The starting design is a helical minibinder of 92 residues, set against thioredoxin from Actinomycetes.

Target sequence: MATTELTADTIQKTITENDIVLVDFWADWCGPCKRFGPIFEQSSESHPDVVHAKVDTEAEQQLAAELQITSIPTLMAFREGILVFNQAGALPAPALEQVVDAVKALDMDDVRAQIAAAGAAQS

Starting binder sequence: QLNAAVMGILDRLYGSPNGTMARFVARLLAHVIAKDYAEARGLELSEEEFERLVDEVAREAREELRRRGRRRSARAFIQLVYRFLREYFRRQ

This is the structural model for those sequences.
């Protein structure tokens, strides 16, 4: 699956409606982003079961600020609507593959149980 | 170990150093919690009612967390979301 562009208006729906979403925050002026872009695109072809999305931080400055994006590229991963990975820096292809594998291997029942346990604590 | 790392990431993002939590990030987490909460209790809401509930709970939890004047955390936000969900459904 090819990568898709997201905006502030579309990002929440994409994250809530898909099991695994990776988001590459980038800009045209960013040299390391140009190196990471092809790696991210190749990953999208190798993992059609994972949504690979891109946010242009120049076009979406408010969204980037709200997410505290201070360095690009930044990669975020969401699984079942939960942010499970957040790292700045251009990843080489083997590292990106490890991220995808780790996200797929998460025990999401346990993650959700941990969230529920936090909510059960006396307020 | 992986679950501990996830909670650490959530605390950093949802507990902004400048005292604000991004509106859409808070809503996204509230959406997950509200869906699980309703399913576990067999509560049925129309899509419109559910979206309104999520918006209200996320907003109220963010406002209460800000009002407390403490460093925000995902754990504190989660507790508030559950509190407001319990209060909402108790009134039904």
């Amino acid at each position: 699956m090819a990568t898709t562009e997201l905006t502030a208006d579309t990002i929440q729906k994409t994250i809530t409606e898909n099991d695994i979403v990776l988001v590459d925050f980038w800009a045209d002026w960013c040299g390391p982003c140009k190196r990471f872009g092809p790696i991210f695109e190749q990953s999208s072809e190798s993992h059609p079961d994972v949504v690979h999305a891109k946010v242009d931080t120049e076009a979406e400055q408010q969204l980037a600020a709200e997410l505290q994006i201070t360095s690009i590229p930044t990669l975020m991963a969401f699984r079942e609507g939960i942010l499970v990975f957040n790292q700045a820096g251009a990843l080489p292809a083997p590292a990106l593959e490890q991220v995808v594998d780790a996200v797929k291997a998460l025990d999401m029942d346990d993650v959700r149980a941990q969230i529920a346990a936090a909510g059960a604590a006396q307020s | 170990q992986l679950n501990a790392a996830v909670m650490g990431i959530l605390d950093r993002l949802y507990g902004s150093p400048n005292g604000t939590m991004a509106r859409f990030v808070a809503r996204l987490l509230a959406h997950v919690i509200a869906k699980d909460y309703a399913e576990a209790r067999g509560l049925e809401l129309s899509e419109e009612e559910f979206e309104r509930l999520v918006d209200e709970v996320a907003r109220e939890a963010r406002e209460e967390l800000r009002r407390r004047g403490r460093r925000r955390s995902a754990r504190a936000f989660i507790q508030l979301v559950y509190r407001f969900l319990r209060e909402y459904f108790r009134r039904q």

The binder's first helix lies on the target strand carrying Leu83, Val84 and Phe85. Its second helix covers target Ile11, Ile15, Leu67 and Phe78 and makes a salt bridge from Asp36 to target Arg112. Its fourth helix rests on the target's C-terminal helix, from Ile115 to Gly119.

All structures and binding effects here are computed, not measured in a laboratory. Each design changes one binder residue in the baseline, the best design so far.

## Design 1: R27H

What does R27H do in the second helix?

Prediction: Affinity is expected to rise, and this design becomes the baseline. Arg27 only rests against target Gln12, whereas His27 hydrogen-bonds to it. The shorter, stiffer side chain may hold a polar group in place more easily. The first helix also shifts: binder Asn3 loses its hydrogen bond to target Asp110, while binder Leu10 and Leu13 gain target Ile115 and Val84.

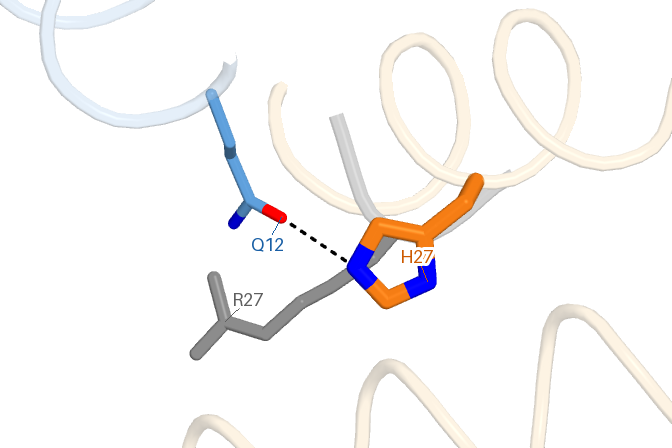
R27H beside target Gln12, with the old side chain gray, the new one orange and target residues blue. Here and below, any dashes link polar atoms that lie close in one sampled model; the text counts only contacts that most of the models share.

## Design 2: F24L

How does F24L fare in the same helix?

Prediction: It is predicted to be harmless but no improvement, so Phe24 stays. The ring touches target Ile11, Gln12, Ile15, Leu63 and Leu67, while leucine keeps only Ile11 and Leu67. Partial hydrophobic cover of this patch apparently suffices.

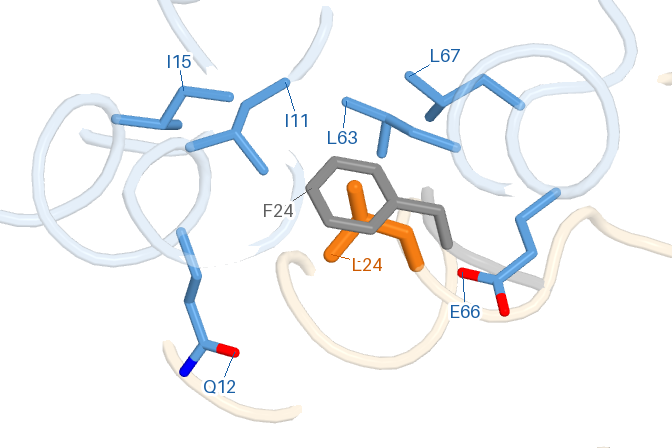
F24L with target Ile11, Gln12, Ile15, Leu63 and Leu67.

## Design 3: Y82F

What happens when Y82F removes a hydroxyl from the fourth helix?

Prediction: Computed affinity is about the same, and the baseline stands. Both rings lie on target Gly119, and phenylalanine also touches Ala116. The hydroxyl seems dispensable.

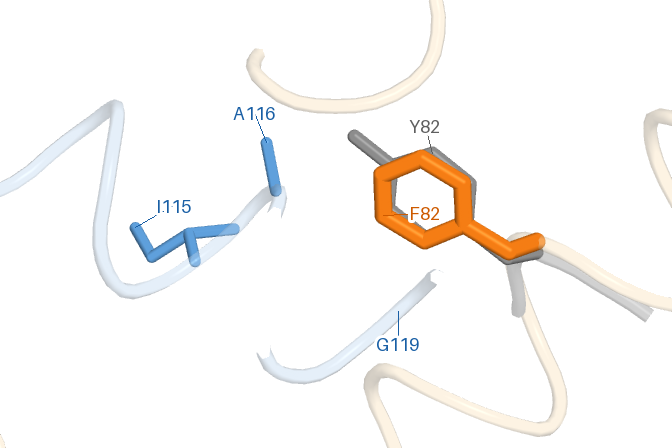
Y82F with target Ile115, Ala116 and Gly119.

## Design 4: R75Q

How does the fourth helix respond to R75Q?

Prediction: The calculation disfavors it. Arg75 only grazes target Ala118, and glutamine sits more firmly against it. However, binder Leu10 and Leu13 lose hydrophobic contacts, which may outweigh that gain.

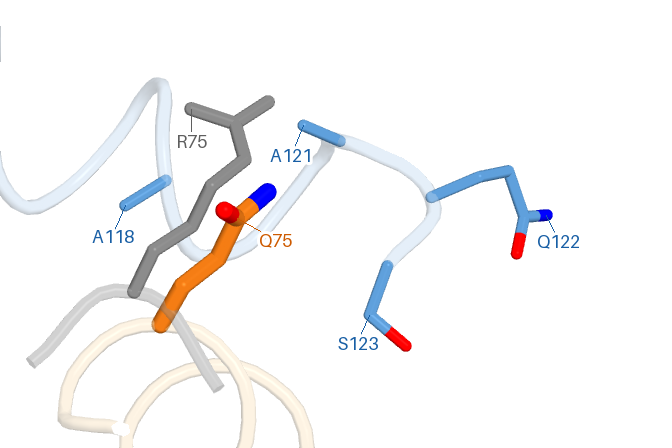
R75Q with target Ala118, Ala121 and Gln122.

## Design 5: E51L

What follows from E51L in the third helix?

Prediction: Predicted affinity falls sharply. Glu51 merely brushes target Gln12, and leucine finds no lasting partner. The first helix slips back toward its starting contacts, but the local contacts do not explain so large an effect.

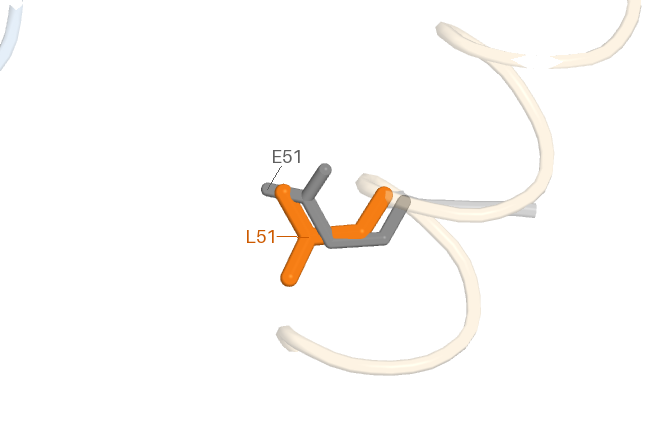
E51L, with the old binder overlaid on the new pose and no target residue near enough to draw.

## Design 6: A4L

What is the effect of A4L, early in the first helix?

Prediction: It is expected to reduce affinity. Ala4 has no stable target contact, while leucine reaches target Phe85, Ala102, Val103 and Leu106. Meanwhile binder Leu10 leaves target Ile115, and binder Leu13 leaves target Val84 and Phe85. The new contacts probably come at the price of reseating the helix.

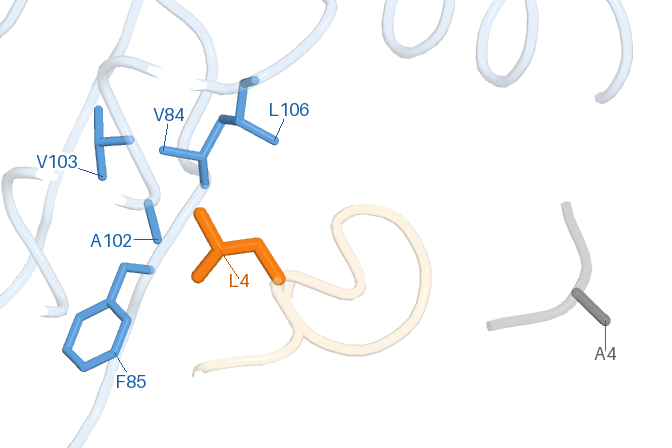
A4L with target Phe85, Ala102, Val103 and Leu106, the old binder overlaid on the new pose.

## Design 7: N3Y

How does N3Y fare one position earlier?

Prediction: This change is predicted to be harmful. Asn3 lies against target Gln114, and tyrosine adds Ile115. Binder Val6 and Leu10 lose target Val111 and Ile115, suggesting that the ring displaces existing packing.

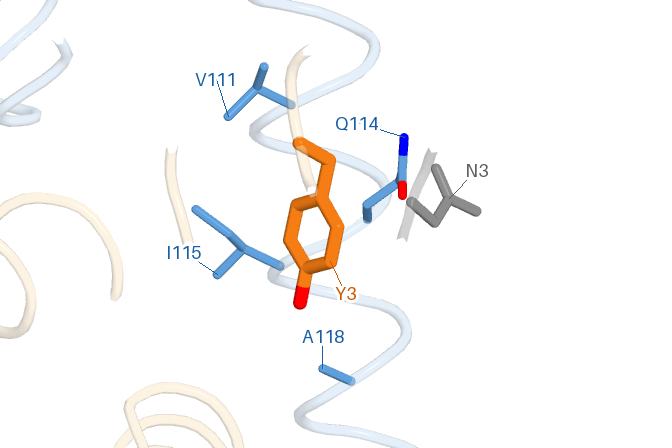
N3Y with target Gln114 and Ile115, the old binder overlaid on the new pose.

## Design 8: Y14F

What does Y14F do at the other end of the first helix?

Prediction: Modelled affinity falls. Tyr14 packs against target Leu83 and hydrogen-bonds to its backbone, whereas phenylalanine makes no lasting target contact. The hydroxyl probably tethers the ring to the strand.

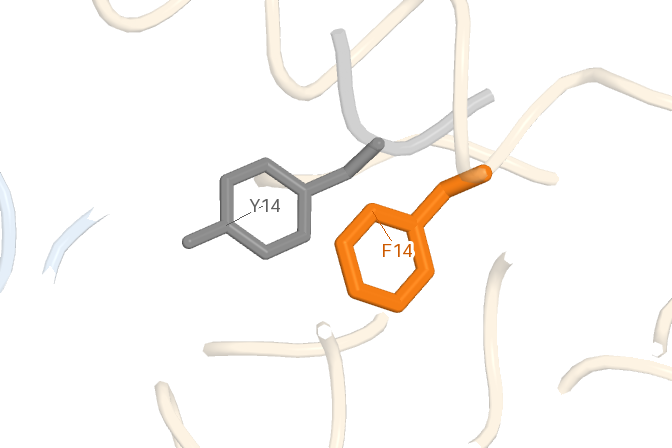
Y14F, with the old binder overlaid on the new pose and no target residue within drawing range.

## Design 9: N3L

What about N3L, an aliphatic option near the binder's N-terminus?

Prediction: It is strongly disfavored by the calculation. Leucine touches target Gln114 as asparagine does, but binder Val6, Leu10 and Leu13 all lose contacts. Together with the tyrosine result, this suggests that a small polar residue suits the spot beside Gln114.

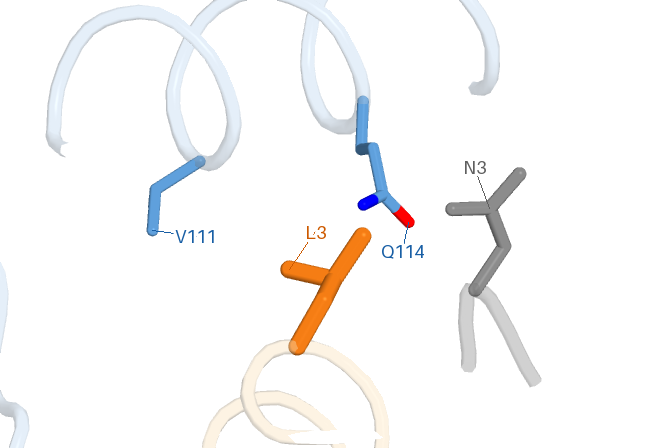
N3L with target Val111 and Gln114, the old binder overlaid on the new pose.

## Design 10: V25H

What does V25H bring to the second helix?

Prediction: It is expected to enhance affinity, and it joins R27H in the baseline. Val25 scarcely reaches target Leu67 and Leu83, while histidine packs against Met76, Phe78 and Leu83. Its longer, flat side chain seems to fill space that valine leaves open. Binder Phe24 also gains target Phe78, and binder Asn3 gains a backbone hydrogen bond with target Gln114.

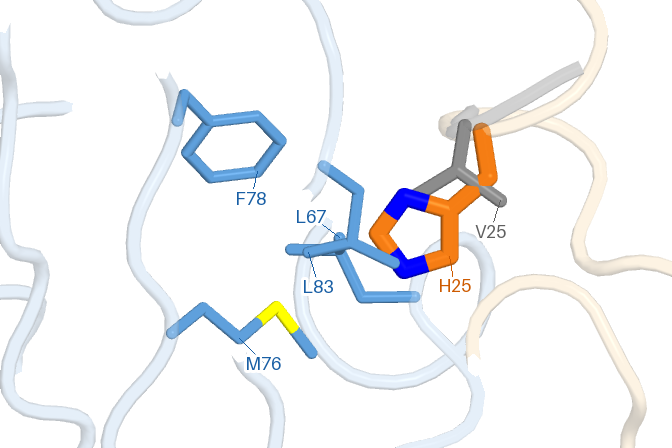
V25H with target Leu67, Met76, Phe78 and Leu83.

## Design 11: S16N

How does the loop after the first helix take S16N?

Prediction: The calculation is essentially indifferent, so Ser16 remains. Serine and asparagine both hydrogen-bond to target Gln68, and either small polar group appears to serve.

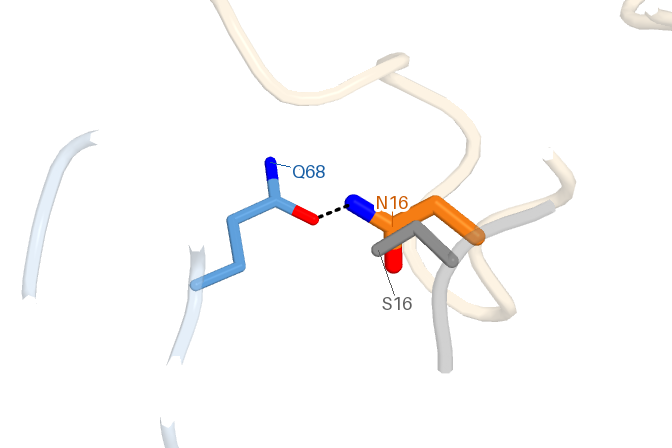
S16N beside target Gln68.

## Design 12: Y82L

What happens with Y82L in the fourth helix?

Prediction: A large drop in affinity is predicted. Tyr82 now covers target Ala116 and Gly119, but leucine keeps only Gly119, and the first helix loses contacts with target Gln114 and Ile115. Since phenylalanine is tolerated on the earlier baseline, a flat ring probably matters over these small target residues.

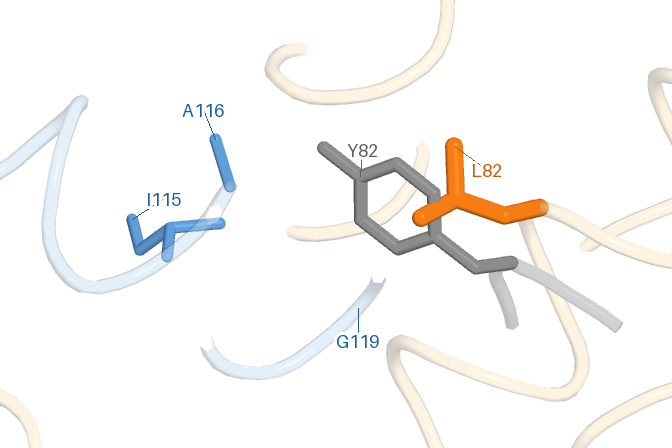
Y82L with target Ile115, Ala116 and Gly119.

## Design 13: Y14N

How does the smaller polar side chain of Y14N fare in the first helix?

Prediction: It is predicted to be harmful. Asparagine keeps neither tyrosine's packing nor its hydrogen bond with target Leu83, probably because it is too short. Binder Arg23 and Phe24 also lose their backbone hydrogen bonds with target Glu66.

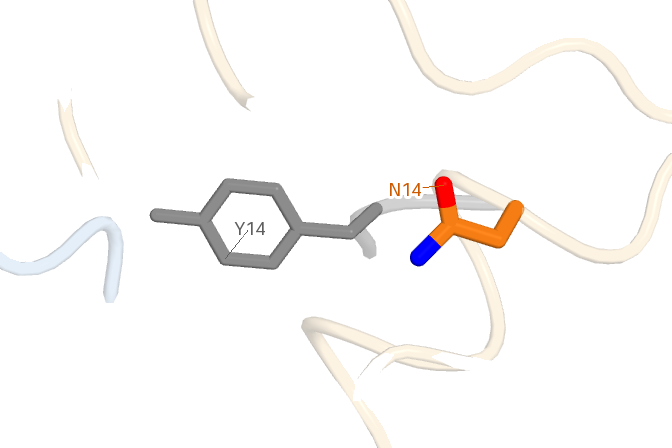
Y14N, with the old binder overlaid on the new pose and no target residue close enough to show.

## Design 14: Y14F

What does Y14F do now that the baseline includes His25?

Prediction: Predicted affinity falls steeply. Both contacts with target Leu83 vanish again, and the first helix loses contacts with target Gln114 and Ile115. The position seems to need tyrosine's reach and hydroxyl together.

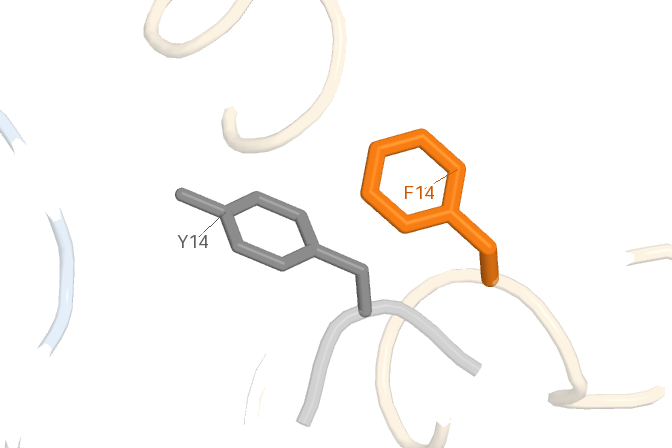
Y14F, with the old binder overlaid on the new pose and no neighboring target residue to draw.

## Design 15: H25I

How does H25I compare in the second helix?

Prediction: The calculation disfavors it. Isoleucine keeps target Phe78 and Leu83 but trades Met76 for Leu67, and binder Arg23 loses its backbone hydrogen bond with target Glu66. Of valine, isoleucine and histidine, only histidine reaches Met76, so shape may count for more than hydrophobicity.

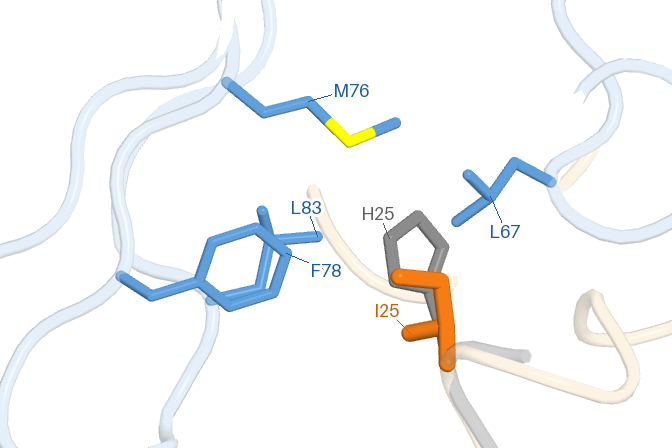
H25I with target Leu67, Met76, Phe78 and Leu83.

## Design 16: L28W

What follows when L28W enlarges a side chain in the second helix?

Prediction: It is expected to reduce affinity greatly. Leu28 sits against target Ile15, Phe78 and Gly81. Tryptophan gives up Gly81 and adds Ile11, Gln12 and Leu67, while binder Val6, Leu10 and Leu13 lose contacts. The bulky ring may pry the rest of the binder out of place.

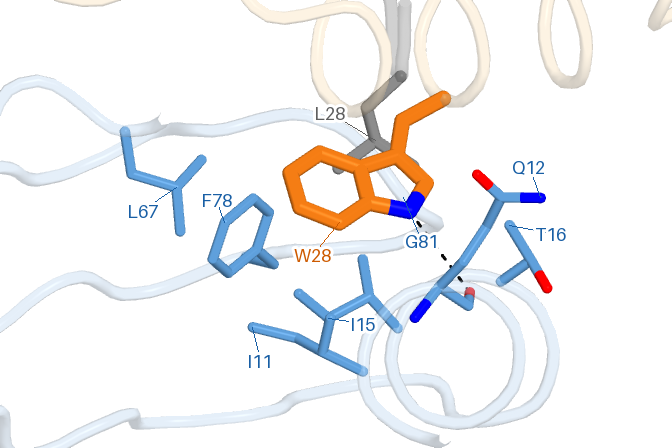
L28W with target Ile11, Gln12, Ile15, Leu67, Phe78 and Gly81.

## Design 17: A22R

What does A22R do in the loop before the second helix?

Prediction: It is predicted to be very harmful. Ala22 nestles against target Leu67 and Gln68, while arginine keeps only Gln68. Backbone hydrogen bonds from binder Thr20 to target Gln68 and binder Arg23 to target Glu66 disappear, suggesting that the long side chain prevents a close approach.

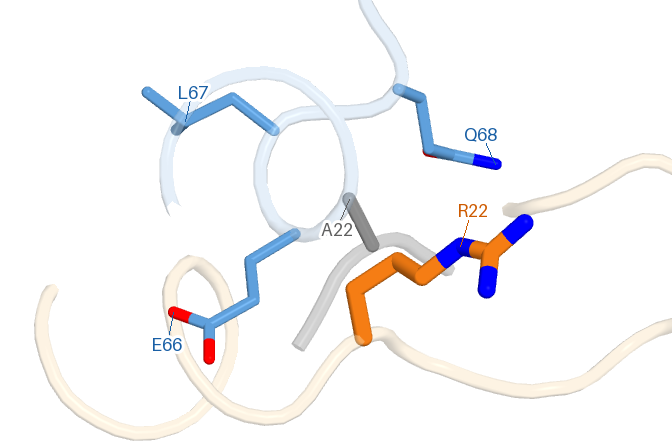
A22R with target Glu66, Leu67 and Gln68.

## The resulting binder

The best design carries V25H/R27H. The calculation favors it strongly over the start and models its interface with confidence.

Final binder sequence: QLNAAVMGILDRLYGSPNGTMARFHAHLLAHVIAKDYAEARGLELSEEEFERLVDEVAREAREELRRRGRRRSARAFIQLVYRFLREYFRRQ

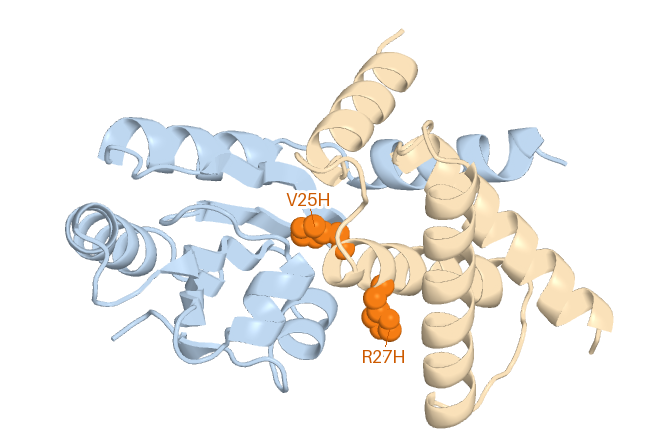
The final complex, with the target pale blue, the binder pale orange and the changed side chains as orange spheres.

## What this target wants

The predictions favor a second helix that covers the target's hydrophobic patch without overfilling it. That means phenylalanine or leucine at binder position 24, histidine at 25 against target Met76, Phe78 and Leu83, and leucine at 28. Histidine at binder position 27 supplies a hydrogen bond to target Gln12.

Elsewhere on the binder, they favor Tyr14 for the backbone of target Leu83 and an aromatic ring at 82 over target Ala116 and Gly119. Near target Gln68, serine or asparagine suits binder position 16 and alanine suits 22.

They disfavor larger hydrophobic residues at binder positions 3, 4 and 28, arginine at 22, and the changes E51L and R75Q. Extra contacts at one position are often a poor trade in these models when binder Val6, Leu10 and Leu13 lose their places on the target.